Q: What chemical problem does this site on the PDZ domain of human serine protease HTRA4 pose for a binder?

A: It mixes nonpolar side chains with polar and charged ones, spread over a helix and neighboring strands. A binder has to cover the greasy parts without burying polar groups that lack a partner. Every structure and binding effect discussed here is inferred by computation, and none is measured.

Q: The target sequence is: LQMLSLTVPLSEELKMHYPDFPDVSSGVYVCKVVEGTAAQSSGLRDHDVIVNINGKPITTTTDVVKALDSDSLSMAVLRGKDNLLLTVIPET

The starting design, a 94-residue minibinder, is: EREARETFRELWPIFRGVLVRAAERAVAAGDLEETDDPEGLTNPARRAAVDLVLDQIADIGFFDGPNPERKRREMRRMVAGTYRDAKRAARARQ

The two are predicted to dock like this:
């Protein structure tokens, strides 16, 4: 799972390159979901923006890494115009 | 390593756009300074833009592996140079 912490300039550039990109300025942008992982199985996709895990706001990639200590993750994800809630069970 | 390099290649147009846009804002604000500062350490707007992009490149794991300080320094020079080129282009359009 490759990710970037969003900033205002980064989000603006991403929106220029991907017209459907969510209108947000913070969160964690998913660059690549690795095949055969729990992230793929839970429905996470490239270009998603993670904004909340287990009720906590997510703004940096470190926030996501720290959240992996939990037994299960309830991720609030922005995908284009859609708001999604995905359940991810870390593999180990 | 290899995956980080591929991701960098895919994202470089976006990182470049961040630099171009920062340079355009600086010119619009009247910051027309051209400095002989190959690593972008002295001009505040250039330093901020370069640091931002380098942090993003680090996030994707580009500097993981051997010689991370050397890789970061080399990348900083390229990023700072890209900003300088963008600023020159923005000045030429005024």
């Amino acid at each position: 799972l490759q990710m970037l912490s969003l900033t205002v300039p980064l989000s603006e550039e991403l929106k220029m390159h991907y017209p459907d990109f969510p209108d947000v300025s913070s969160g964690v942008y998913v660059c690549k979901v690795v095949e055969g992982t729990a992230a793929q199985s839970s429905g996470l996709r490239d270009h998603d923006v993670i904004v909340n895990i287990n009720g906590k706001p997510i703004t940096t990639t470190t926030d996501v890494v720290k959240a992996l200590d939990s037994d299960s993750l309830s991720m609030a994800v922005l995908r284009g115009k859609d708001n999604l809630l995905l359940t991810v069970i870390p593999e180990t | 390593e290899r995956e980080a390099r591929e991701t960098f290649r895919e994202l470089w147009p976006i990182f470049r756009g961040v630099l171009v846009r920062a340079a355009e804002r600086a010119v619009a604000a009247g910051d027309l300074e051209e400095t002989d500062d190959p690593e972008g350490l002295t001009n505040p707007a250039r330093r901020a833009a370069v640091d931002l992009v380098l942090d993003q490149i680090a996030d994707i794991g580009f500097f993981d592996g051997p010689n991370p300080e050397r890789k970061r320094r080399e990348m900083r020079r390229m990023v700072a140079g890209t900003y300088r080129d963008a600023k020159r282009a923005a000045r030429a359009r005024q």

Each design is built on and compared with the best so far, the baseline. How does I14W/Q56S fare?

A: It ranks lower, so the start remains the baseline. Binder I14, on helix 1, rests against target E13, L14 and H17, while Q56, on helix 2, meets target L10. The mutant cannot be placed reliably. Tryptophan may be too bulky or serine too short, but their effects cannot be separated.

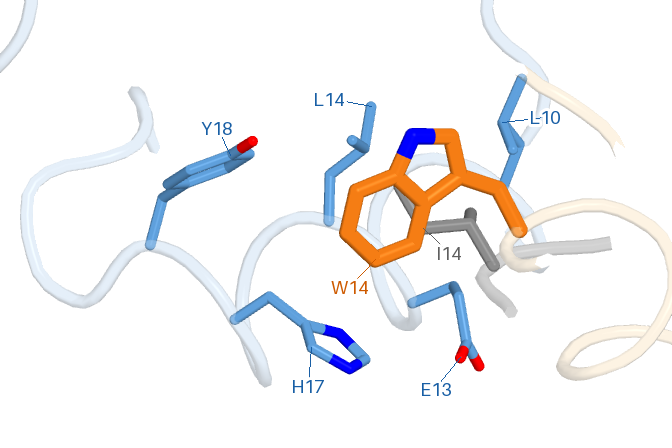
I14W is shown with the old side chain in gray, the new one in orange, and target L10, E13, L14, H17 and Y18 in blue. The close-ups each come from a single predicted structure, whose polar contacts are dashed; the text counts only contacts that most of the models share.

Q: What does D59Q do?

A: Predicted binding is improved, and D59Q joins the baseline. Both aspartate and glutamine lie against target L4 and hydrogen-bond to target S5, including its backbone. The contacts therefore don't explain the gain, though a neutral amide may cost less to take out of water than a carboxylate.

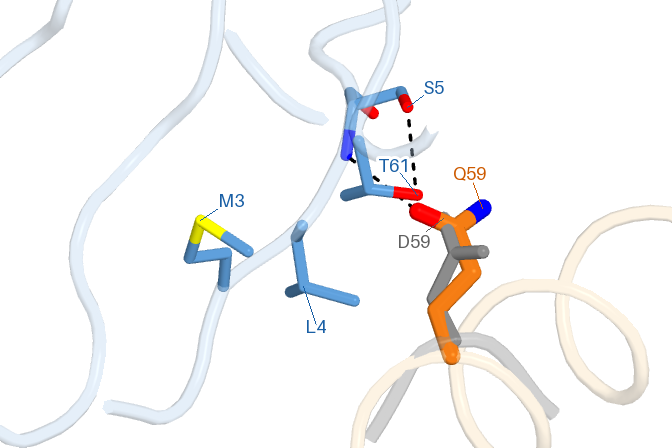
D59Q is shown beside target M3, L4, S5 and T61.

Q: And G17R/Q59T?

A: The calculation disfavors it, and the baseline stays. Binder G17 only grazes target E13, whereas arginine forms a salt bridge with it. Threonine at 59 still touches target L4 but loses the hydrogen bonds to S5, probably for lack of reach. That loss may outweigh the new bridge, although neither mutation appears alone.

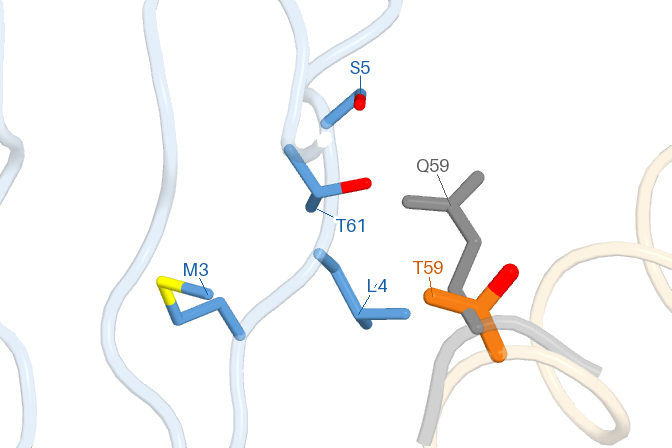
Q59T is shown with target M3, L4, S5 and T61.

Q: How about E3L?

A: Predicted binding is essentially unchanged, so it is not carried forward. Leucine settles against target Q2, which the glutamate hardly reaches, and binder E10 gains a salt bridge to target K32. The added contacts bring no clear benefit in this design.

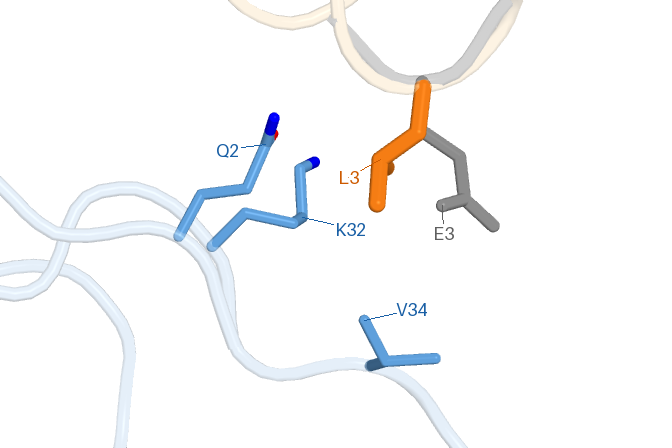
E3L is shown near target Q2, K32 and V34.

Q: What happens with A4I/R21P?

A: It ranks far lower and is dropped. In the baseline, binder A4 just brushes target Q2, while R21 forms a salt bridge with target E13 and leans on M16. The mutant has no dependable bound model. Proline cannot pair with a charge and tends to break helices, making it a plausible culprit, but A4I may contribute.

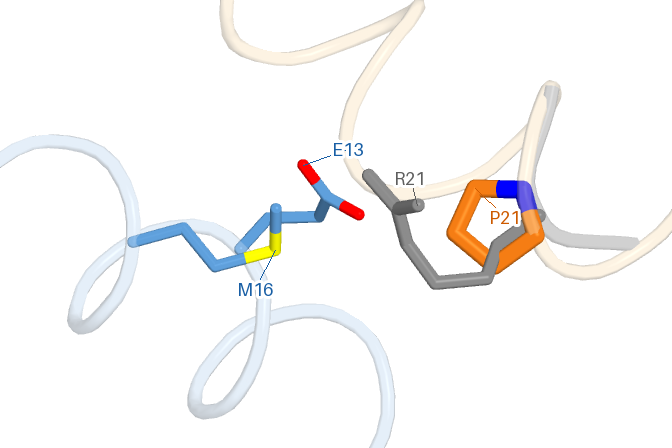
R21P is laid onto the earlier design's pose, beside target E13 and M16.

Q: What about F15I/R21A?

A: The modelled interaction gets weaker, and neither mutation is kept. Binder F15 sits against target L4, but isoleucine there finds no lasting contact. Alanine at 21 gives up the salt bridge to target E13 and the contact with M16. Either loss could account for the result.

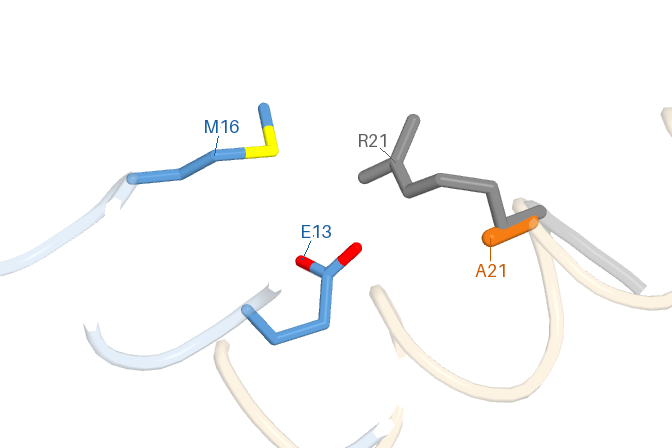
R21A is shown with target E13 and M16.

Q: And R21Y on its own?

A: It is expected to hurt, so arginine stays. Tyrosine only skims target E13, with no salt bridge and no contact with M16. Size alone seems insufficient here: arginine offers both a positive tip for the glutamate and a flexible stem that can lie along the methionine.

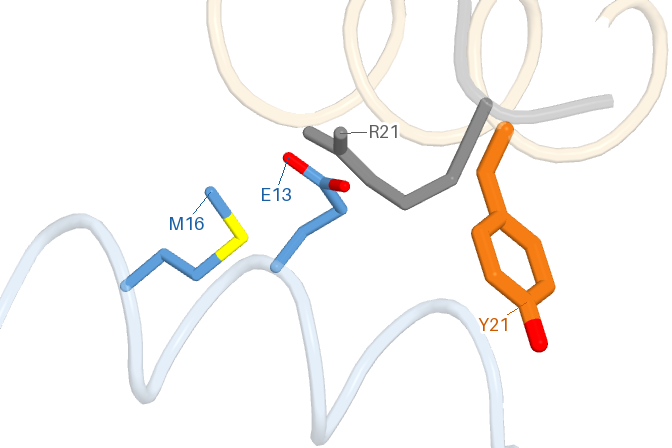
R21Y is shown with target E13 and M16.

Q: How does V18I compare?

A: It ranks higher and becomes the baseline. Valine contacts target P9 and E13, and isoleucine keeps both while also reaching target L10. The extra methylene group probably fills a small gap against the target helix, with little change to the branched shape.

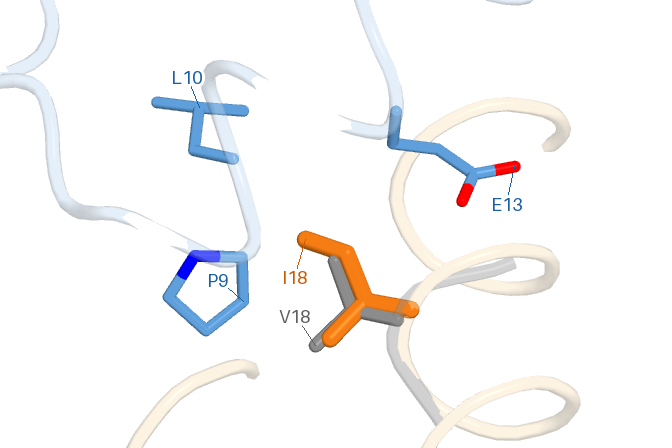
V18I is shown against target P9, L10 and E13.

Q: What comes of I14Y/G17I?

A: Predicted binding is sharply reduced, and the pair is discarded. Binder I14 already fits against target E13, L14 and H17, with G17 just beside E13. Enlarging both could crowd the target helix, but no trustworthy placement emerges to confirm that or to divide the blame.

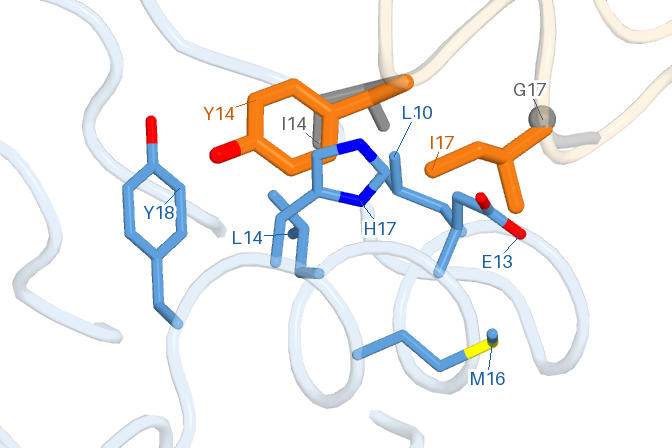
I14Y/G17I is laid onto the earlier design's pose, with target L10, E13, L14, M16, H17 and Y18.

Q: What does I18W do?

A: It is strongly disfavored, so isoleucine remains. Where I18 nestles among target P9, L10 and E13, tryptophan leaves the bound arrangement uncertain. Taken with V18I, this suggests a space that accepts a little more than valine but cannot hold an indole ring.

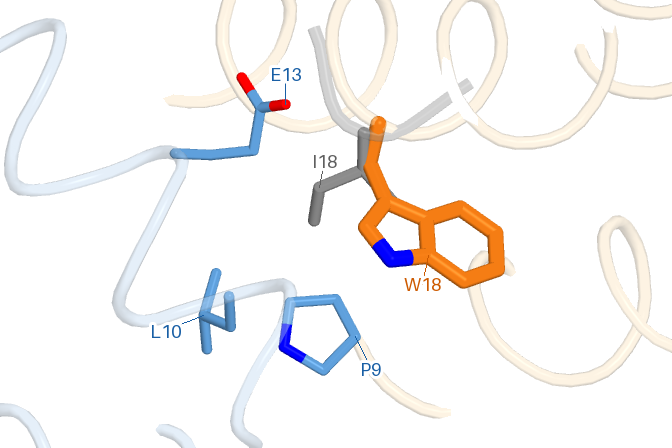
I18W is shown with target P9, L10 and E13.

Q: And E3L/L52I?

A: It ranks about the same, leaving the baseline as it is. Leucine at 3 turns a marginal contact with target Q2 into packing against Q2 and K32. Meanwhile, binder L52 rests on target T7 and P9, which isoleucine only grazes. A gain and a loss might cancel, or both might be negligible.

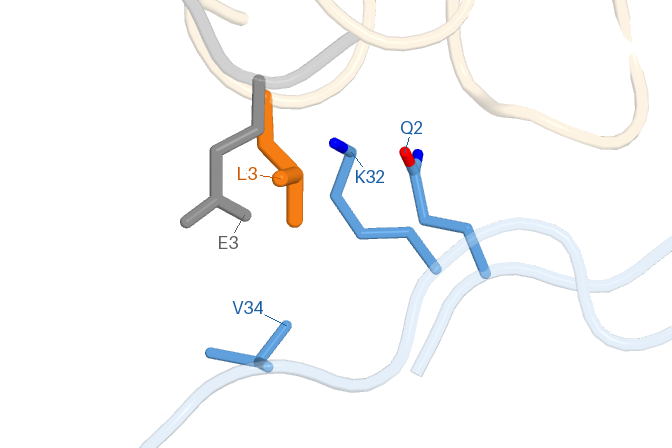
E3L is shown beside target Q2, K32 and V34.

Q: What is the effect of L11V?

A: The modelled interaction holds roughly steady, and the mutation is not adopted. Binder L11 lies against target C31, and the shorter valine nearly loses touch with it. That contact seems to contribute little.

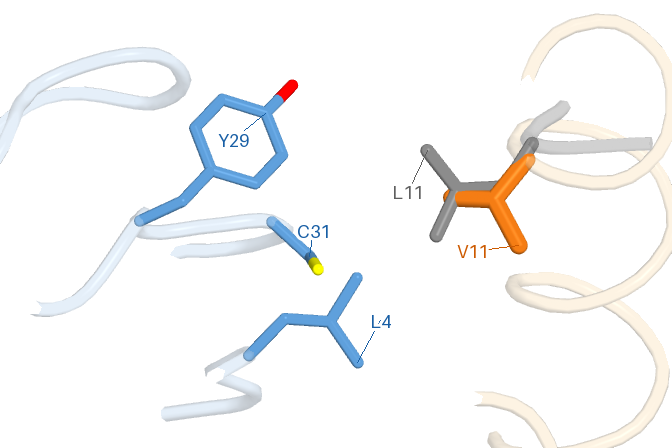
L11V is shown with target L4, Y29 and C31.

Q: How does R2N/Q56M fare?

A: The calculation favors it, and both mutations enter the baseline. Binder position 2 has no persistent target contact before or after. At 56, glutamine and methionine both meet target L4 and L10, but methionine offers those leucines a nonpolar thioether in place of an amide. That is the likelier cause, though R2N cannot be excluded.

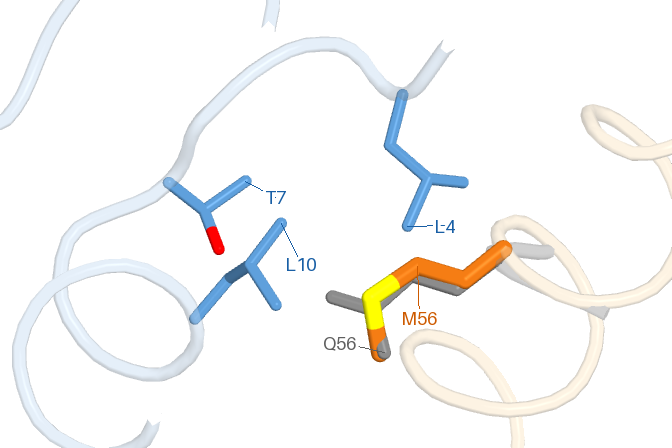
Q56M is shown among target L4, T7 and L10.

Q: What about L52K?

A: Predicted binding is reduced, so leucine is retained. In this baseline L52 covers target P9, whereas lysine makes no stable contact. Its charged end presumably prefers water to the nonpolar proline ring.

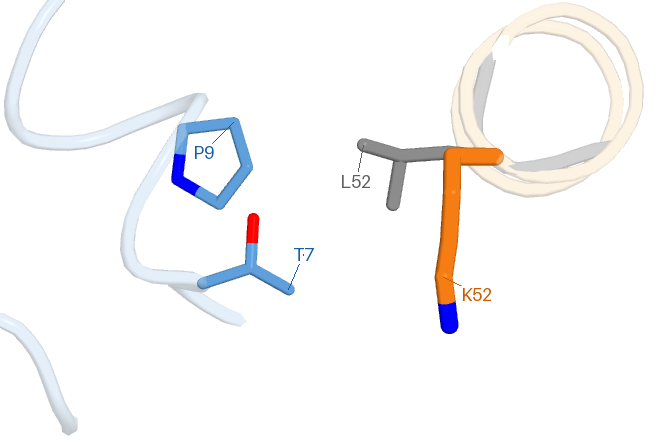
L52K is shown near target T7 and P9.

Q: And E1S/E3L?

A: The modelled interaction gets much stronger, making this the new baseline. Binder position 1 has no regular target contact as either residue. E3 only brushes target Q2 and V34, while leucine packs against Q2, K32 and V34, and binder E10 gains the salt bridge to target K32.

Closer packing may help, but E3L alone produces that same bridge on an earlier baseline without ranking higher. The difference could lie in E1S, which removes another negative charge, or in the mutations adopted in between. The credit belongs to the pair in this setting.

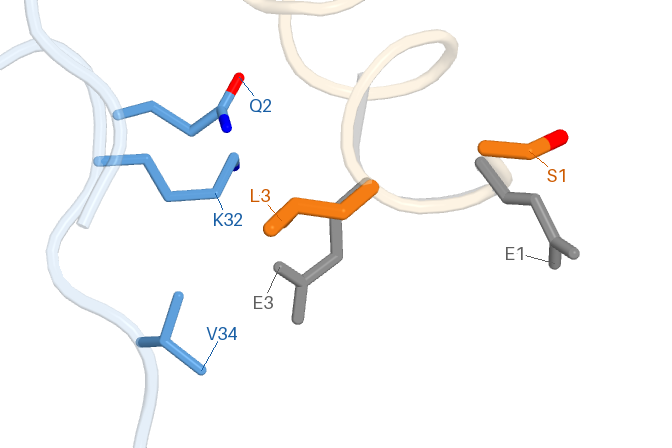
E1S/E3L is shown with target Q2, K32 and V34.

Q: What happens with L3M/I14R?

A: It ranks far lower and is not kept. Methionine at 3 loses leucine's hold on target Q2, K32 and V34. Arginine at 14 leaves target E13, L14 and H17, instead touching C31, hydrogen-bonding to its backbone and forming a salt bridge with target D46.

The whole binder shifts. Its E10 now hydrogen-bonds to target Q2, its R21 meets target H17, and its R25 pairs with target E13. However, binder T7 loses its hydrogen bond to target Q2, and binder F15 and I18 come away from target L4 and P9, respectively. The new, mostly polar contacts apparently cannot replace the old fit, and either mutation could be responsible.

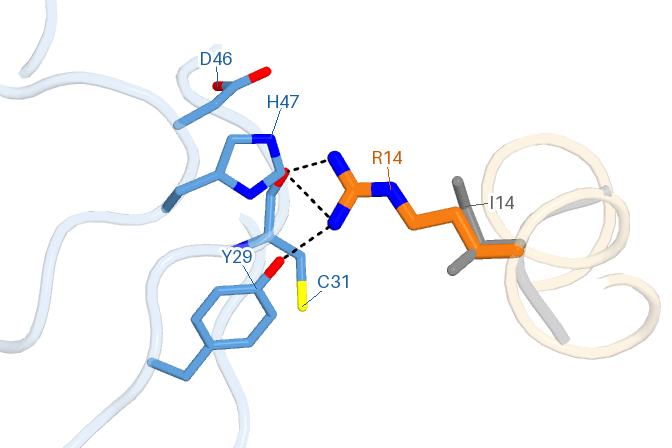
I14R is shown with the old binder laid onto the new pose, beside target Y29, C31, D46 and H47.

Q: Which design is best overall?

A: The one carrying E1S/R2N/E3L/V18I/Q56M/D59Q, which ranks far higher than the start and has a confidently predicted interface. Its sequence is: SNLARETFRELWPIFRGILVRAAERAVAAGDLEETDDPEGLTNPARRAAVDLVLDMIAQIGFFDGPNPERKRREMRRMVAGTYRDAKRAARARQ

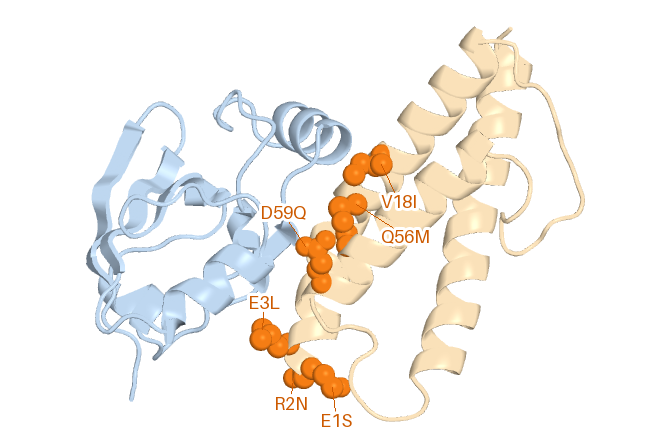
The whole final complex is shown with the target in pale blue, the binder in pale orange, and side chains that differ from the start as orange spheres.

Q: What does this target want from a binder?

A: The predictions favor a closely fitted nonpolar center. On binder helix 1, medium-sized branched side chains, I14 and I18, face the target helix, while the aromatic F15 reaches target L4. On helix 2, L52 covers target P9, M56 spans target L4 and L10, and I60 adds to the packing on L4. Near the binder's N-terminus, leucine at 3 is favored together with serine at 1.

Around that center, the favored design matches polar groups to partners. The neutral Q59 hydrogen-bonds to the backbone of target S5, and the long, positive R21 pairs with target E13. Binder T7 and E10 engage target Q2 and K32, though neither is varied here.

The calculation disfavors tryptophan at 18, lysine at 52 and every design that replaces R21. Designs with an aromatic residue or arginine at 14, or threonine at 59, also rank lower, although each carries a second mutation. Overall, the predictions favor modest adjustments of size and polarity that preserve the existing fit.